Antibody recognition of an excisionase surface

The surface covered by this antibody Fv runs from a basic stretch of helix, through a loop bearing both an arginine and an aspartate, to a strand that offers another arginine and a leucine. It belongs to an excisionase from Pseudomonadota.

Target sequence: MSTGTAPKTYRWVKLSKHCEETGDTPDAVHARRRKRVWTDGVQCRLGPDGNLYINPEEYNTWVESQPQQLHAHAA

Starting design: VH: QVQLVQSGAEVKKPGASVKVSCKASGYTFTDYNIEWVRQAPRQGLEWMGEIYDPEGNSRLNQKFKDRVTMTRDTSTSTVYMELSSLRSEDTAVYYCARLGFYNSLDYWGQGTLVTVSS VL: DIVMTQTPLSLSVTPGQPASISCRSSQSLQVSPYVNLLYWYLHKPGQPPQLLIYEVSNRYSGVPDRFSGSGSGTDFTLKISRVEAEDVGVYYCMQNAQLPLTFGGGTKVEIK

Structure prediction before any mutation:
Amino acid sequence: MSTGTAPKTYRWVKLSKHCEETGDTPDAVHARRRKRVWTDGVQCRLGPDGNLYINPEEYNTWVESQPQQLHAHAA
Amino acid sequence: QVQLVQSGAEVKKPGASVKVSCKASGYTFTDYNIEWVRQAPRQGLEWMGEIYDPEGNSRLNQKFKDRVTMTRDTSTSTVYMELSSLRSEDTAVYYCARLGFYNSLDYWGQGTLVTVSS
Amino acid sequence: DIVMTQTPLSLSVTPGQPASISCRSSQSLQVSPYVNLLYWYLHKPGQPPQLLIYEVSNRYSGVPDRFSGSGSGTDFTLKISRVEAEDVGVYYCMQNAQLPLTFGGGTKVEIK
């Protein structure tokens, strides 16, 4: 089931592309950051260009998590 | 340019309350949390809490939970921290700071000295 | 709460000499394979704290390259390769891996 046997190259996609592909919204993403449901560097990261980037794998992991475990799962 | 401008120094008696304001400018106010940090004389920096929600929700350091209230006014881009039941050990400089890029406190207000004396 | 322990408590440094400040956390600050939420601030007299280093080793805008950070997990170091007069102040490490945000006790750097 697990595919995490080797170090992953982190892939980051711009927030706009993430929203286009998934139906997420910028407001929802920012709300999760403010509420600390997401942590910068895990599900999202601000790039040097000032754009917010999303890690699709961490997004999917978060979508699949249980509500009571959202704050207990760190890598 | 991002700026945080705080209200002026306060002198209070024990048992009173103080309300410190922090007016933000130069960014989309509701996109970032505002943190409150204080420093008592000859002491380190101590986090008091944050206001994180457009609706005004906050998370507070358990140490201050019963005595601190944090509020915001989005129409004026201003956050407030109110500390009640003041004691002499609450004498400190109180800072607001933005939780910004890379989870850092990247912009700080100039600080507000609150002196509690009998 | 994550306890942040800084050493030394103070340094008296001859101008132009190096300085090294240690910060140890009671729990890992690593939140992903490449990200540790550890920060360094400088608090100069009469000014608010200013961000020097974010995420262990990244210099904030305008910070001279004589400042460098390193470490991971629970052990972190700030180095100043050549201390200048304007570097006087109290240095703090901070973690934002979990609430409450916690700071080290500070390291006072002064010129001898």

All structures and outcomes here are computed, with nothing measured in a laboratory. Binder residues are marked HC (heavy chain) or LC (light chain) and numbered sequentially along each chain; unmarked residues are the target's.

In the starting design, the first running best, HC Glu35 and HC Glu50 form salt bridges with Arg36, while LC Glu55 pairs with Arg45. The first two heavy-chain loops cover Arg34 and Lys35, and the third rests on Leu46.

1. The first trial is LC L37N/L99W. LC Leu37 grazes Thr39 and Asp40, and LC Leu99 lies against Arg36. Predicted binding is much weaker, and the variant has no reliable pose. Tryptophan may crowd Arg36, but its effect cannot be separated from that of the asparagine.

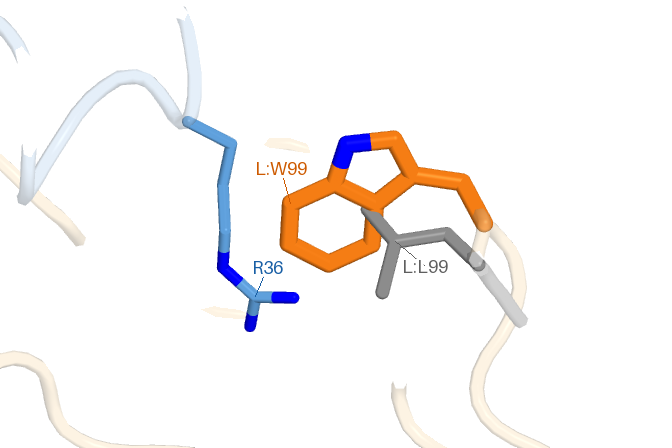
LC L99W beside Arg36, with the old side chain gray, the new one orange and the target blue. Here and below, any dashes link polar atoms that lie close in one sampled model; the description keeps to bonds found in a majority of the models.

2. HC P54E joins LC V35H/L101D. HC Pro54 contacts Arg34, LC Val35 sits on Gly41, and LC Leu101 just reaches Arg36. The combination is disfavored by the calculation. Three nonpolar side chains become polar or charged, and no dependable structure shows which matters.

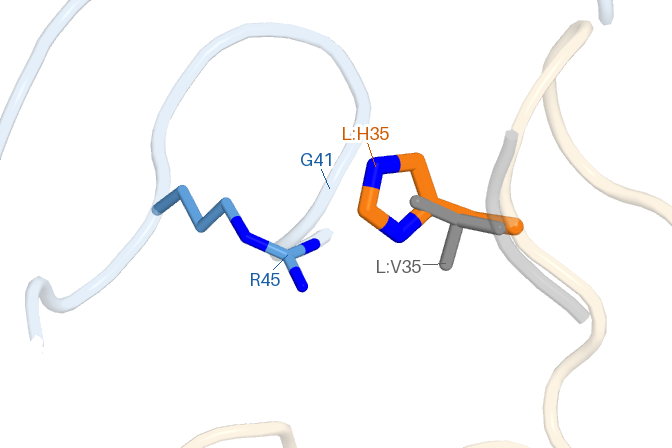
LC V35H near Gly41 and Arg45, with the variant laid onto the earlier design's pose.

3. LC L101D now stands alone, replacing the leucine at the edge of Arg36. It is expected to reduce affinity, and the binding geometry is uncertain. An acid near arginine seems attractive, but Arg36 already has two glutamate partners, so another carboxylate may lose water without adequate compensation.

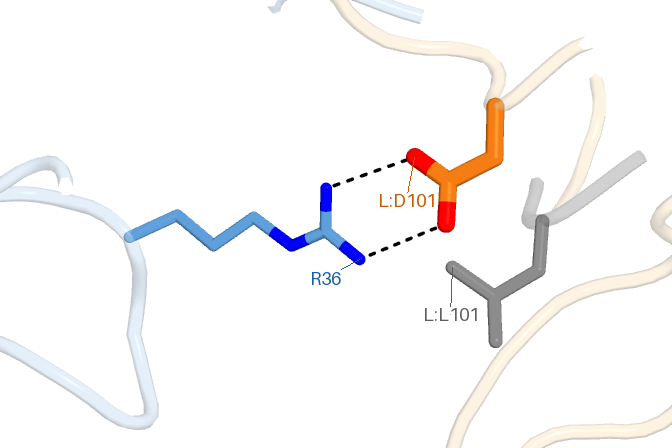
LC L101D next to Arg36.

4. LC L37K puts lysine where leucine brushes Thr39 and Asp40. The substitution is predicted to improve binding and enters the running best. LC Lys37 forms a salt bridge with Asp40, packs against it and hydrogen-bonds to its backbone. These gains apparently outweigh like-charge approaches (LC Lys37 to Arg45, LC Glu55 to Asp40) and the loss of both the HC Asn103 hydrogen bond to Asp40 and the LC Tyr34 contact with Tyr10.

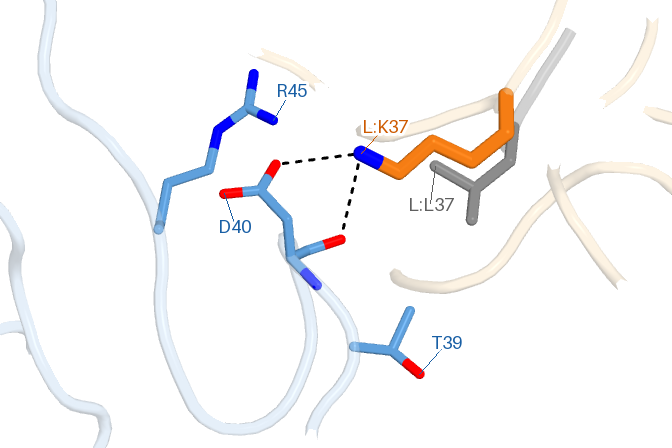
LC L37K with Thr39, Asp40 and Arg45.

5. HC Y52I/P54E alters a tyrosine lying against Arg34 and Lys35 and a proline that now only skims Arg34. The pair is predicted to impair binding severely. Losing the ring's broad contact with the helix might contribute, but without a credible pose the cause stays open.

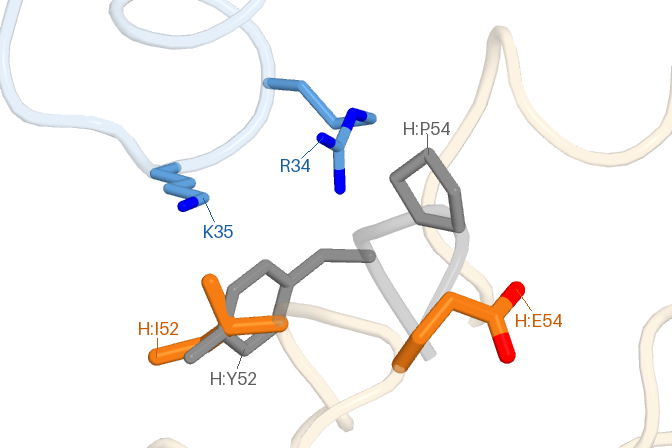
HC Y52I/P54E facing Arg34 and Lys35.

6. HC S58T/N103I is combined with LC A97L. HC Asn103 lightly touches Asp40, whereas HC Ser58 and LC Ala97 make no lasting target contact. The calculation strongly disfavors the set and cannot place it with confidence. Added nonpolar bulk may fit poorly near this charged loop, though no single substitution can be blamed.

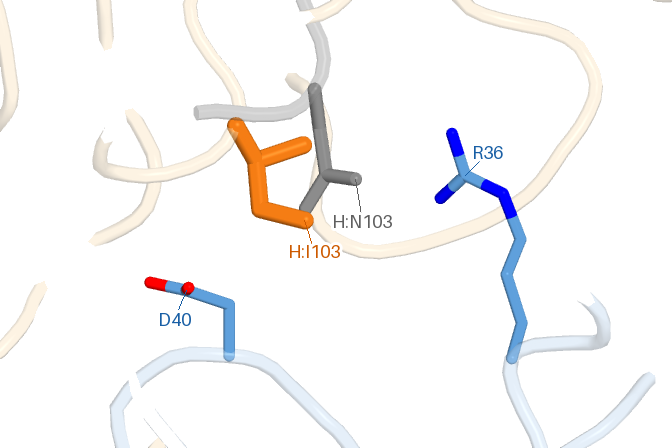
HC N103I near Arg36 and Asp40.

7. HC N33D/E50W replaces the asparagine that hydrogen-bonds to the Arg34 backbone and a glutamate paired with Arg36. Predicted binding is far weaker. No trustworthy pose emerges, but the chemistry suggests two costs: aspartate lacks the amide's hydrogen-bond donor, and tryptophan cannot form a salt bridge.

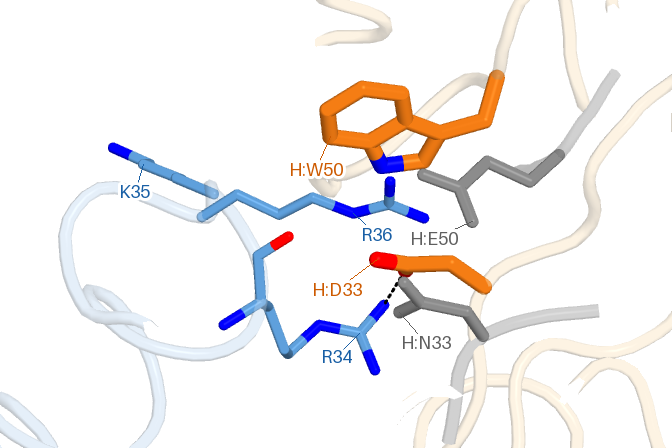
HC N33D/E50W with Arg34, Lys35 and Arg36.

8. HC N103H exchanges the asparagine bordering Asp40 for histidine. This is predicted to diminish binding. The ring settles against Thr39 and Asp40, and HC Pro54 regains its packing with Arg34. The contacts do not explain the decline, and they show that more packing need not mean a better design.

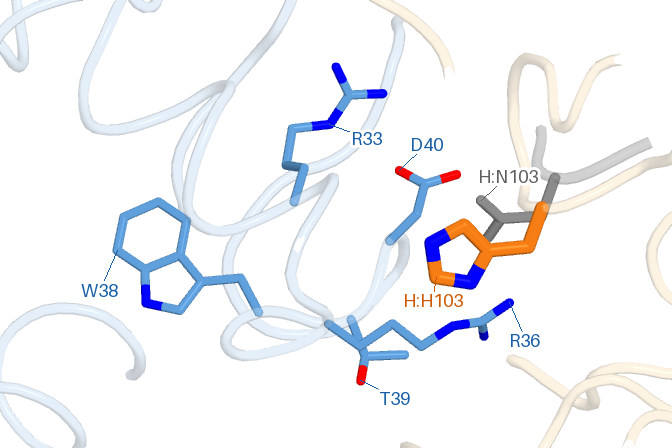
HC N103H among Arg33, Arg36, Trp38, Thr39 and Asp40.

9. HC E35D accompanies LC V35Q. In the running best, HC Glu35 has only marginal contact with Arg36, while LC Val35 rests on Gly41 and Arg45. Together they are expected to reduce affinity sharply, leaving the pose unresolved. The shorter acid may fall short of Arg36, or flexible, polar glutamine may suit the valine's site poorly.

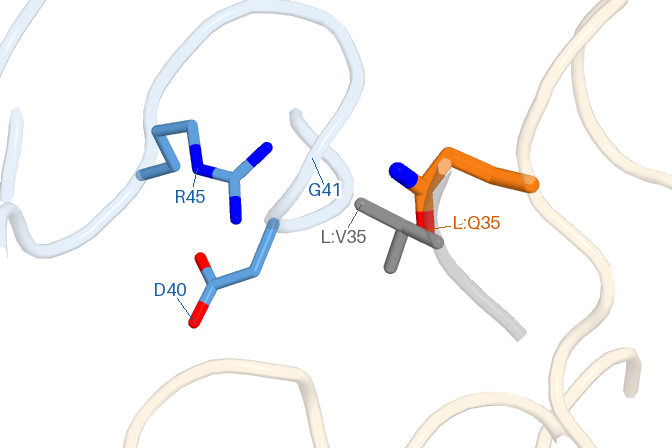
LC V35Q beside Asp40, Gly41 and Arg45.

10. HC P54E/N103D places acids at positions that lightly touch Arg34 and Asp40, respectively. Predicted binding is stronger, and both are carried forward. HC Glu54 finds no steady partner, and HC Asp103 sits near the like charge of Asp40. The contacts therefore offer no explanation, and neither substitution can take sole credit.

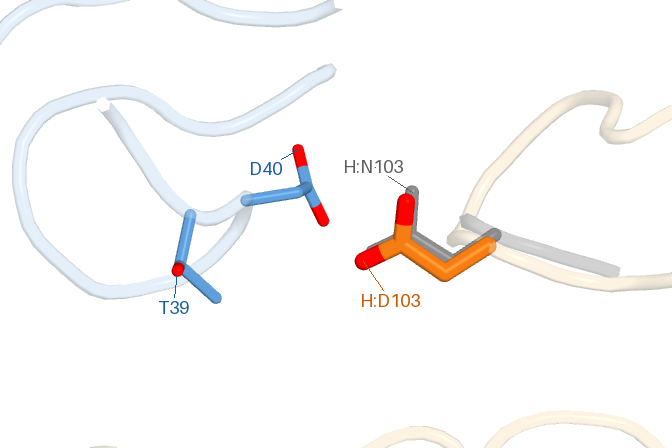
HC N103D near Thr39 and Asp40.

11. LC V35I/K37L enlarges the valine on Gly41 and Arg45 and returns the lysine paired with Asp40 to leucine. This is predicted to diminish binding greatly. Both new side chains merely graze the target, and the lysine's salt bridge and backbone hydrogen bond disappear. Given trial 4, that loss probably matters, although isoleucine may add to it.

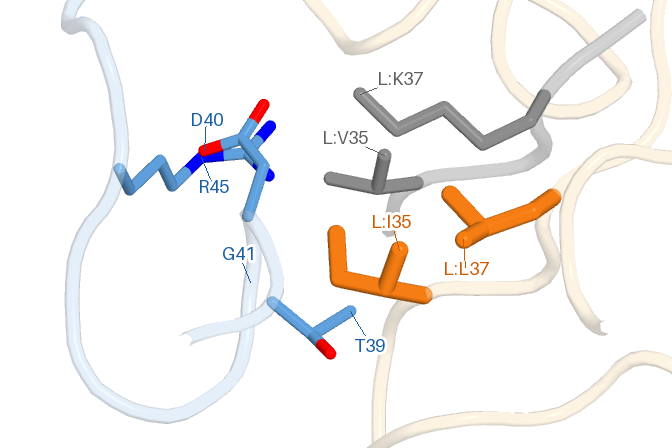
LC V35I/K37L with Thr39, Asp40, Gly41 and Arg45.

12. HC D53Y and LC V35D change an aspartate at the fringe of Lys35 and the valine covering Gly41 and Arg45. The variant is heavily disfavored by the calculation, with no clear binding mode. The new acid could be repelled by Asp40, but the tyrosine's share is unknown.

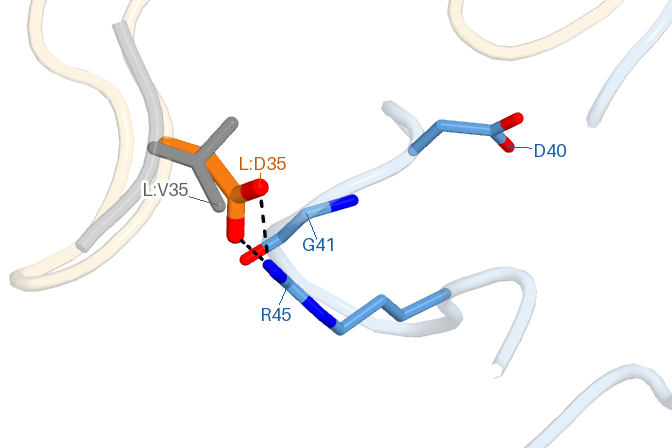
LC V35D alongside Asp40, Gly41 and Arg45.

13. HC Y102D/D103Y swaps two neighbors. HC Tyr102 lies over Arg45 and Leu46 and hydrogen-bonds to the backbone of Leu46 and Gly47; HC Asp103 is near Asp40. The swap is predicted to impair binding. HC Asp102 keeps only the Leu46 packing, HC Tyr103 meets Thr39 and Asp40, and HC Glu35 loses its salt bridge to Arg36. New packing, here and elsewhere, seemingly fails to repay the lost polar bonds.

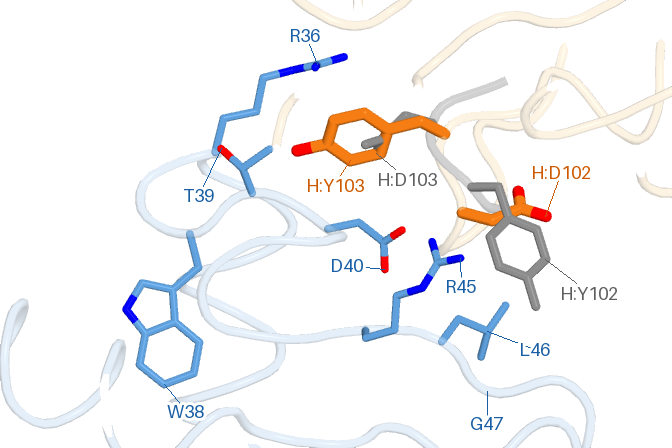
HC Y102D/D103Y with Arg36, Thr39, Asp40, Arg45, Leu46 and Gly47.

14. HC E50R/L99I changes a glutamate bridged to Arg36 and a leucine that scarcely reaches the same arginine. Predicted binding is much weaker. HC Arg50 brings positive charge close to Arg36, the HC Glu35 salt bridge also breaks, and HC Ile99 makes no steady contact. Charge reversal is the likeliest cause, though it is not tested alone.

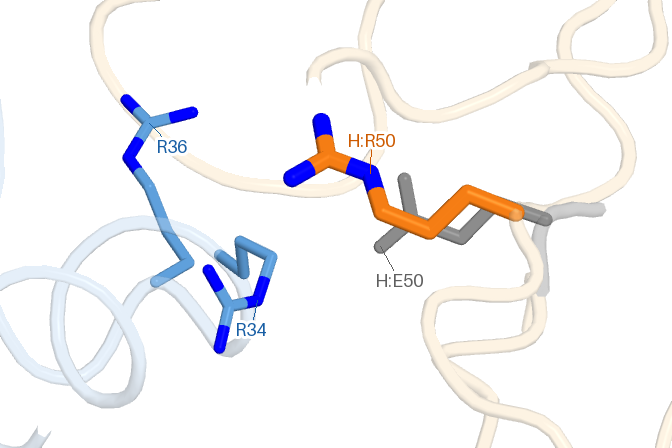
HC E50R near Arg34 and Arg36.

15. HC Y52I/E55D/S104I replaces the tyrosine on Arg34 and Lys35 and two residues without persistent target contact. The set is expected to enhance affinity and becomes the running best. HC Ile52 preserves the tyrosine's packing, HC Asp55 brushes Lys35, and HC Glu54 now lies against Arg34. The helix may be better matched, though the credit cannot be divided. Both substitutions of trial 5 are now present, so their effect appears to depend on the surrounding sequence.

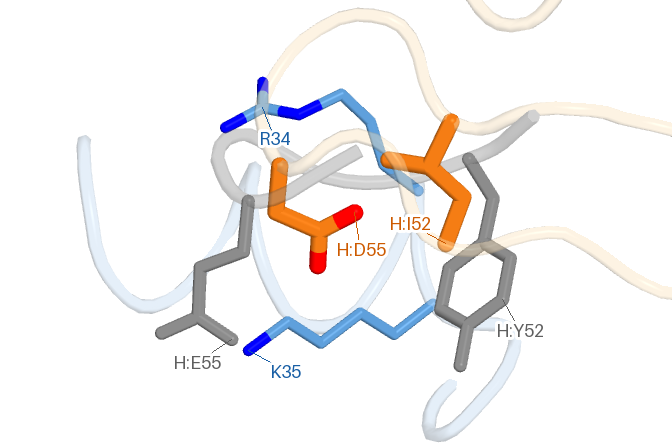
HC Y52I/E55D beside Arg34 and Lys35.

The overall best design carries HC Y52I/P54E/E55D/N103D/S104I and LC L37K. Its interface is modelled with confidence, and its predicted binding is far stronger than that of the starting design.

Final design: VH: QVQLVQSGAEVKKPGASVKVSCKASGYTFTDYNIEWVRQAPRQGLEWMGEIIDEDGNSRLNQKFKDRVTMTRDTSTSTVYMELSSLRSEDTAVYYCARLGFYDILDYWGQGTLVTVSS VL: DIVMTQTPLSLSVTPGQPASISCRSSQSLQVSPYVNKLYWYLHKPGQPPQLLIYEVSNRYSGVPDRFSGSGSGTDFTLKISRVEAEDVGVYYCMQNAQLPLTFGGGTKVEIK

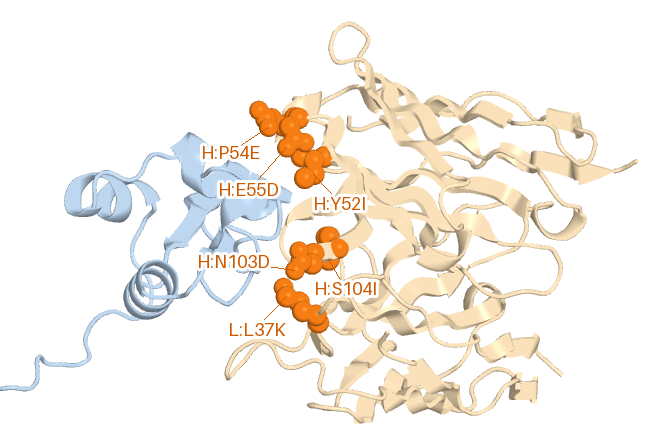
The whole final complex, with the target pale blue, the binder pale orange and side chains that differ from the start as orange spheres.

For this target, the predictions favor well-placed countercharges: glutamates at HC 35 and HC 50 for Arg36, glutamate at LC 55 for Arg45, and lysine at LC 37 for Asp40, the only gain isolated to one substitution. They also favor side chains that bond to exposed backbone, notably HC Asn33 at Arg34, HC Arg59 at Lys35 and HC Tyr102 at Leu46, where HC Phe101 adds aromatic packing. HC 52 covers Arg34 and Lys35 with tyrosine or, in a suitable context, isoleucine.

The predictions argue against aspartate at LC 101 and histidine at HC 103, where aspartate is accepted despite nearby Asp40. On the weaker evidence of combined substitutions, they also discourage a bulky or positive residue at HC 50, loss of HC Tyr102, and replacement of the compact LC Val35.